The target is a 4'-phosphopantetheinyl transferase domain-containing protein from Moraxella.

Target sequence: MPKLHTIIFLQPAPQVIIASAQMAQKSSNRAQQKSAQSACVRLLLQIAMQRFGIVGEFYDHAYPYHIQSSDRRYFVSFSHSKNRVGLIISLSPCAIDIETKDIKHNIAERYFHPNEIEMLSNLSCTGKQKLMNFFWRVKECRIKLFQDQLYTGMGADMTPYLIGIQLDSISLTKTSAHYLYNHPDLNLTALF

Starting minibinder: MTEEEFLKDYYEKDKEIVIDKFHDFLYDKLDINFIDDKNIKVDDIISFLEHEGLLEEFVKRLKE

Every structure and binding effect described here is predicted by computation, not measured.

## Trial 1: Positions 23, 33, 38 and 52

The starting design is the first template, and it receives H23E, N33Q, K38Y and E52L. The binder's His23 and Asn33 only graze the target, and Lys38 has no lasting partner. Glu52, in helix 3, forms a salt bridge with the target's Arg110 and hydrogen-bonds to its Tyr111.

The set is predicted to impair binding severely, and no reliable complex emerges. Leucine cannot make the polar bonds of Glu52, a plausible cost, though any of the mutations could contribute.

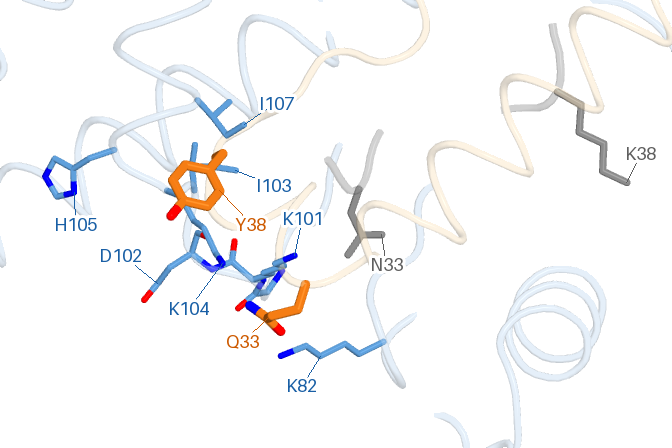
N33Q and K38Y overlaid on the template's pose near the target's Lys101, Lys104 and Ile107, with old side chains gray, new ones orange and target residues blue. Here and below, any dashes link polar atoms that lie close in one sampled model; the text goes by what most predictions agree on, which may be fewer bonds.

## Trial 2: Position 41

K41R changes a binder loop lysine that makes no regular contact with the target.

Predicted binding is essentially unchanged, so the template stays. The arginine keeps the positive charge and just brushes the target's Gln149, apparently too lightly to matter.

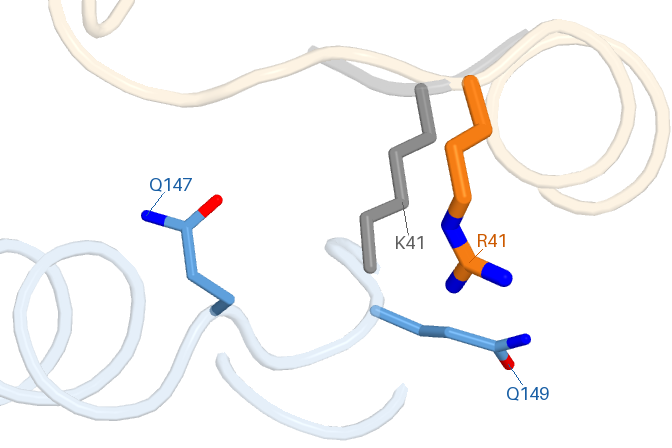
K41R beside the target's Gln147 and Gln149.

## Trial 3: Position 47

S47D puts a negative charge in the binder's helix 3, replacing a serine with no lasting target partner.

The calculation has no real preference, and the serine stays. Asp47 skims the target's Gln149 and Tyr151, neither of which offers an opposite charge.

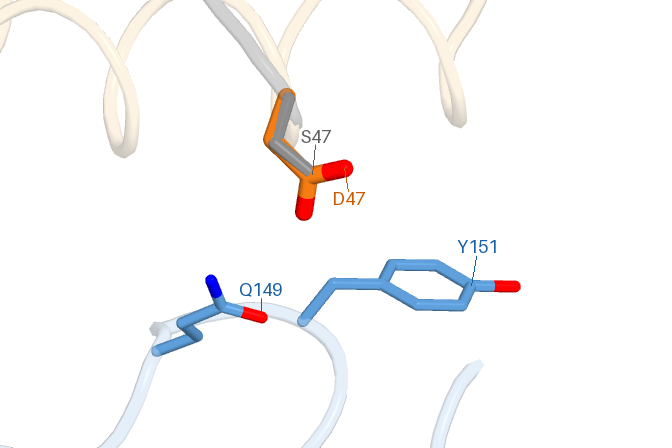
S47D with the target's Gln149 and Tyr151.

## Trial 4: Position 32

I32L swaps isomers in the binder's loop, where Ile32 rests against the target's Tyr111 and Trp136.

Again predicted binding hardly moves, and the template is retained. Leu32 keeps the contact with Trp136 but not with Tyr111. This aromatic patch seems to accept either shape of aliphatic side chain.

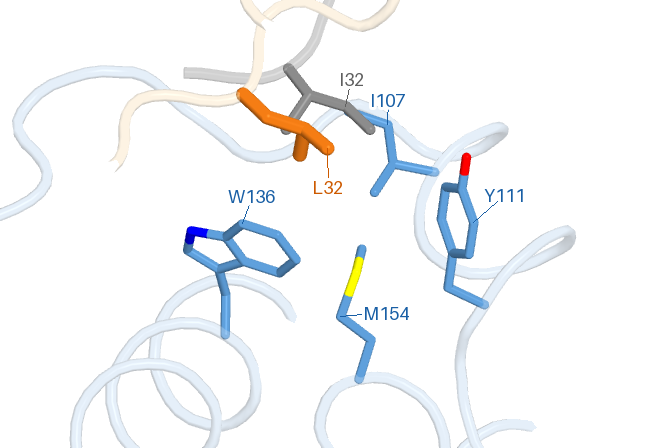
I32L among the target's Ile107, Tyr111, Trp136 and Met154.

## Trial 5: Positions 27, 34 and 44

Y27L, F34K and D44F come together. The binder's Tyr27, in helix 2, leans on the target's Arg30, and its loop residue Phe34 sits against Trp136, Glu140 and Leu150. Asp44, in helix 3, touches the target's Gln149 and hydrogen-bonds to the backbone of Leu150.

The calculation strongly disfavors this variant and cannot place it with confidence. Likely costs are a charge on a largely hydrophobic surface at position 34 and a bulky ring with no hydrogen-bonding group at 44, but their shares are unknown.

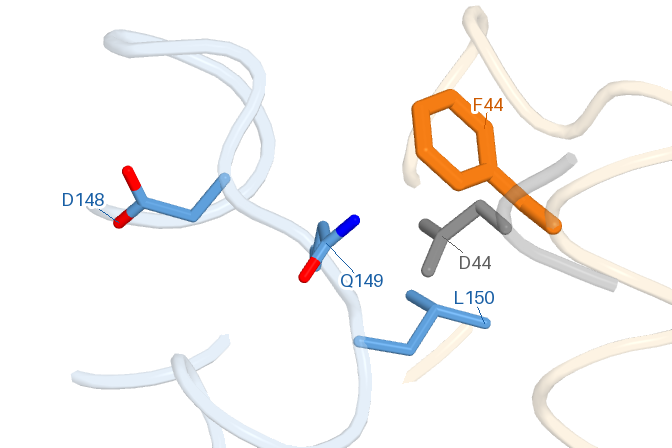
D44F overlaid on the template's pose, by the target's Asp148, Gln149 and Leu150.

## Trial 6: Positions 20, 30, 34 and 36

The mutations are D20Q, L30Y, F34V and D36L. In helix 2, the binder's Asp20 has a backbone hydrogen bond with the target's Lys34, and Leu30 lightly touches Ile107 and Tyr111. In the binder's loop, Phe34 lies against the target's Trp136, Glu140 and Leu150, while Asp36 hydrogen-bonds to Ser79, close to the like-charged Asp97.

Binding is predicted to be greatly impaired, with no dependable pose. Valine is hydrophobic but may be too small to stand in for phenylalanine, although the other mutations prevent a firm conclusion.

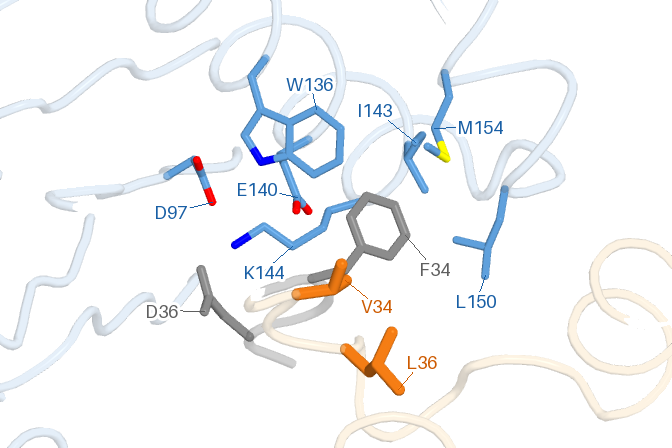
F34V and D36L overlaid on the template's pose, near the target's Asp97, Trp136, Glu140 and Leu150.

## Trial 7: Positions 35, 38 and 41

I35S, K38L and K41R all fall in the binder's loop. Ile35 makes only glancing contact with the target's Glu140 and Leu150, and neither lysine has a regular partner.

The combination is predicted to improve binding and becomes the template. Ser35 forms a backbone hydrogen bond with the target's Glu140 and touches Lys144. Leu38 settles against Ile143 and Lys144, and Arg41 hydrogen-bonds to the backbone of Gln147. The binder's Asp20 loses its backbone hydrogen bond with the target's Lys34.

Leucine probably suits position 38 because it can cover both an isoleucine and the hydrocarbon stem of a lysine without bringing like charges together. K41R was neutral alone, so the gain seems to need at least one of its companions.

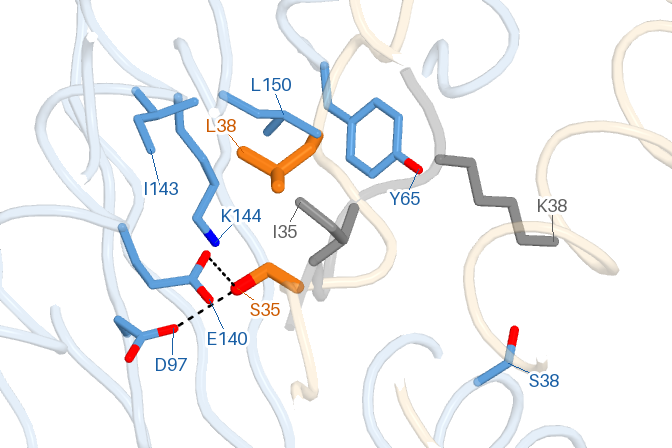
I35S and K38L with the target's Glu140, Ile143, Lys144 and Leu150.

## Trial 8: Position 20

D20R reverses a charge in the binder's helix 2. In the current template, Asp20 forms a salt bridge with the target's Lys34.

The calculation favors the mutation, and it is carried forward. Arg20 itself finds no lasting partner. Instead, the target's Lys34 gives up its bridge to the binder's Asp24 as well and pairs with Asp36. The benefit may be indirect: removing a competing acid could free the lysine to hold the binder's loop.

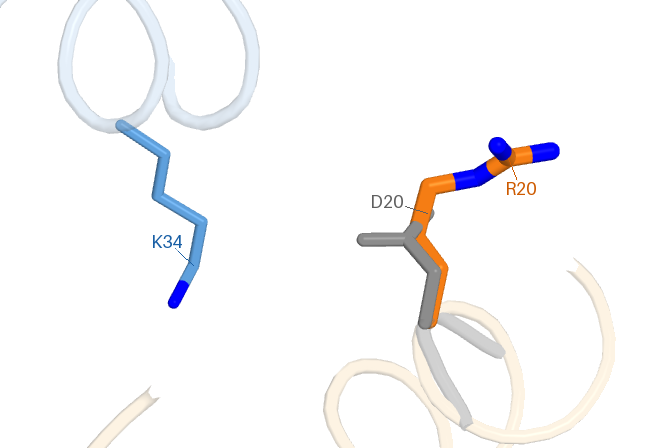
D20R and the target's Lys34.

## Trial 9: Positions 24, 30, 43 and 52

This trial combines D24N, L30Q, D43L and E52A. The binder's Asp24 pairs with the target's Arg30, and Glu52 bonds to Arg110 and Tyr111. The binder's Leu30 grazes the target's Ile107 and Tyr111, while its Asp43 has no regular contact.

A large impairment of binding is predicted, and the binder adopts a different pose. Asn24 now lies against the target's Ala62 and Tyr63, hydrogen-bonding to the latter's backbone, and the other new residues make no lasting contact. Losing acidic anchors on both helices may be what releases the original arrangement.

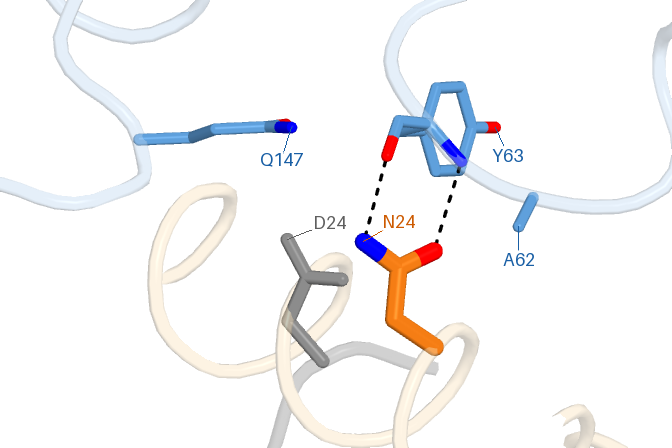
D24N near the target's Ala62, Tyr63 and Gln147, with the old binder overlaid on the new pose.

## Trial 10: Positions 11, 27 and 33

Next come Y11F, Y27K and N33D. The binder's Tyr11, in helix 1, has no regular target contact. Its Tyr27 rests on the target's Arg30, and Asn33 hydrogen-bonds to that same arginine.

The calculation rates the variant about level with the template, which stays. Phe11 remains unengaged, Asp33 gains a salt bridge with the target's Lys101, and Lys27 sits near the like-charged Lys104. The binder also loses the bridges from Asp31 to Lys101 and from Asp36 to Lys34, along with the backbone hydrogen bond between Leu38 and the target's Tyr63. Gains and losses may simply cancel.

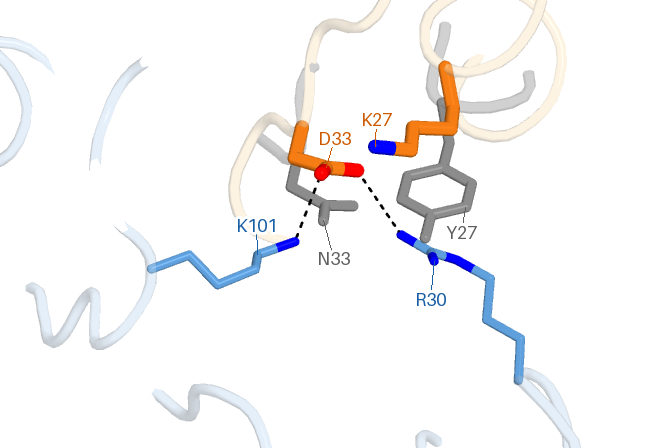
N33D and Y27K with the target's Arg30 and Lys101.

## Trial 11: Positions 24, 36 and 37

D24N, D36I and D37E alter three binder aspartates. Asp24 pairs with the target's Arg30, and Asp36 pairs with Lys34 while touching His80. Asp37 lies against the target's Phe78, with a hydrogen bond to Tyr65 and a backbone one with Tyr63.

The mutations are predicted to impair binding and are dropped. Asn24 holds Arg30 by a hydrogen bond only, Ile36 moves against the target's Lys144, and Glu37 reaches Arg42 and His80 while still touching Phe78. The binder's Ser35 gains hydrogen bonds to Asp97 and Glu140, but its Asn39 lets go of Gln147 and its Asp44 of Leu150. The new bonds apparently fail to repay the lost charge pairs and the loosened grip farther along the chain.

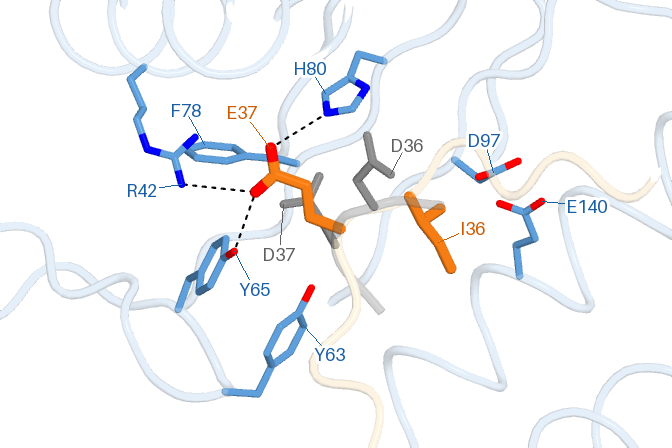
D37E and D36I among the target's Arg42, Tyr63, Tyr65, Phe78 and His80.

## Trial 12: Positions 32, 33, 44 and 47

The template receives I32L, N33E, D44S and S47D. The binder's Ile32 contacts the target's Tyr111, and Asn33 hydrogen-bonds to Arg30. Asp44 touches the target's Gln149 and Leu150, bonding to the latter's backbone, while Ser47 just brushes Gln149.

This set is favored by the calculation and becomes the template. Leu32 nestles among the target's Ile107, Tyr111 and Trp136. Glu33 bridges both Arg30 and Lys101, taking over the lysine from the binder's Asp31. Ser44 preserves the bond to the Leu150 backbone, and Asp47 rests on Gln149. New hydrogen bonds also link the binder's Asp37 to His80 and its Asp43 to Gln149.

Glutamate's reach may let it serve both basic residues, where aspartate at position 33 paired only with Lys101. I32L and S47D were each neutral on the starting design, but the credit here cannot be assigned to any one mutation.

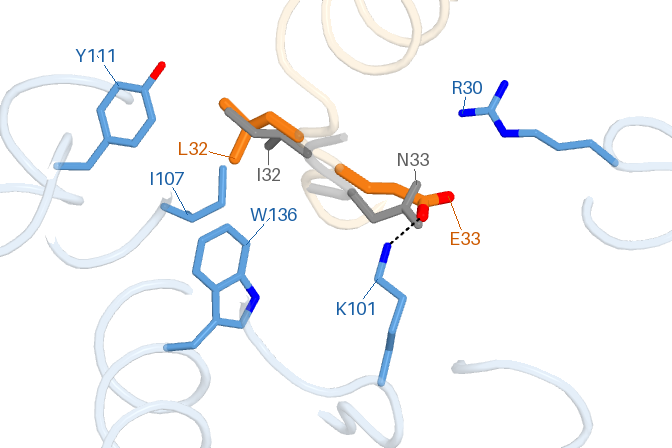
N33E and I32L with the target's Arg30, Lys101, Ile107, Tyr111 and Trp136.

## Trial 13: Positions 33, 35 and 37

E33I, S35R and D37K act on the binder's loop. Glu33 pairs with the target's Arg30 and Lys101, and Ser35 has its backbone hydrogen bond with Glu140. Asp37 contacts the target's Tyr63, Phe78 and His80.

The calculation disfavors the result heavily and gives no trustworthy complex. The loop loses acids and gains long basic side chains, probably a poor match for a site with so many lysines and arginines of its own.

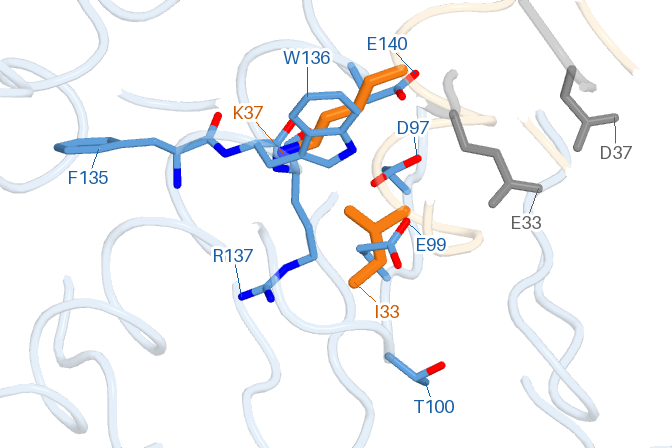
D37K and E33I overlaid on the template's pose, near the target's Asp97, Glu99, Trp136 and Glu140.

## Trial 14: Positions 27, 31 and 32

This variant carries Y27G, D31H and L32R. The binder's Tyr27 now only grazes the target's Arg30, Asp31 pairs with Lys104, and Leu32 lies against Ile107, Tyr111 and Trp136.

Predicted binding is sharply impaired, and the binder's placement is uncertain. Arginine would push a charge into a hydrophobic patch, histidine would give up the salt bridge, and glycine may destabilize helix 2. Any or all could be responsible.

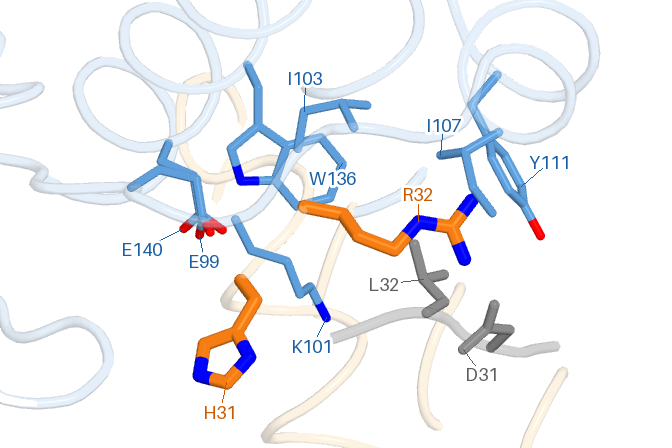
L32R and D31H overlaid on the template's pose, near the target's Lys101, Ile107, Tyr111 and Trp136.

## Trial 15: Positions 34, 41 and 44

F34Y, R41E and S44Q are made together. The binder's Phe34 sits against the target's Trp136, Leu150 and Met154. Arg41 hydrogen-bonds to the target's backbone at Gln147, and Ser44 does so at Leu150.

The variant is strongly disfavored by the calculation and is not kept. The pose shifts, leaving Tyr34 against the target's Lys101 and bonded to the backbone of Asp102, while Glu41 and Gln44 have no lasting partners. The binder's Leu38, Ile40 and Asp43 lose their links to Tyr63, Leu150 and Gln149, respectively. The added hydroxyl may fit poorly in the hydrophobic patch, and glutamate cannot donate a hydrogen bond as arginine does, but these effects cannot be separated.

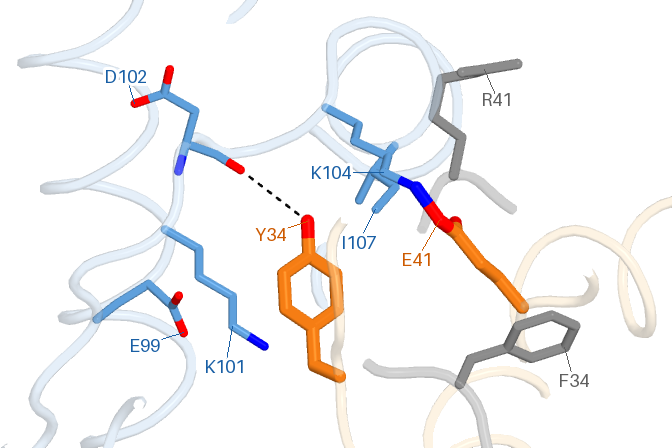
F34Y and R41E near the target's Lys101, Asp102 and Lys104, with the old binder overlaid on the new pose.

## What this target wants

The best design is the template from trial 12, carrying D20R, I32L, N33E, I35S, K38L, K41R, D44S and S47D. Its modelled interface is confident, and it is predicted to bind far better than the start.

Final sequence: MTEEEFLKDYYEKDKEIVIRKFHDFLYDKLDLEFSDDLNIRVDSIIDFLEHEGLLEEFVKRLKE

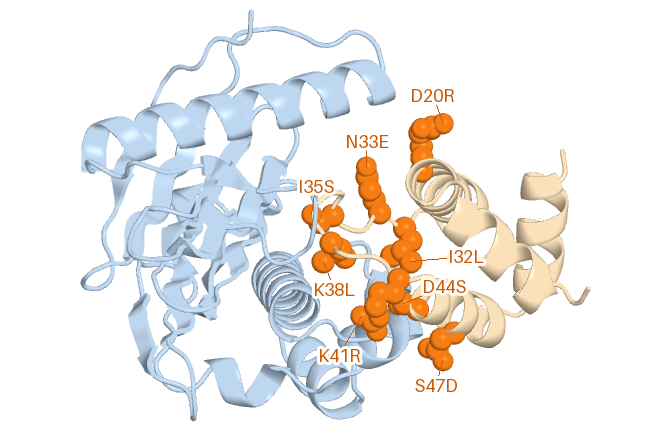
The whole final complex, with the target pale blue, the binder pale orange and side chains that differ from the start as orange spheres.

The predictions favor a binder whose loop combines hydrophobic anchors with well-placed acids. Leucine or isoleucine at 32 and phenylalanine at 34 cover the target's patch around Trp136, and Leu38 meets Ile143 and Lys144. The binder's Phe22, Ile40 and Phe48 gather around the target's Leu150, and its His51 rests on Tyr151, though these were never varied.

The favored acids face the target's basic residues: binder Asp24 with Arg30, Asp31 with Lys104, Glu33 with Arg30 and Lys101, Asp36 with Lys34, and Glu52 with Arg110. More acid is not always better, since arginine is preferred to aspartate at binder position 20. Hydrogen bonds complete the fit, from the binder's Ser35 to Glu140, from Asp37 to Tyr63 and His80, and from Asn39, Arg41, Asp43 and a small polar residue at 44 to the target's loop between Gln147 and Leu150.

The calculations argue against replacing Phe34, putting a charge at 32, enlarging 44, or stripping the acids from the interface. Each of these warnings comes from combined mutations, so it is firmer as a pattern than for any single position.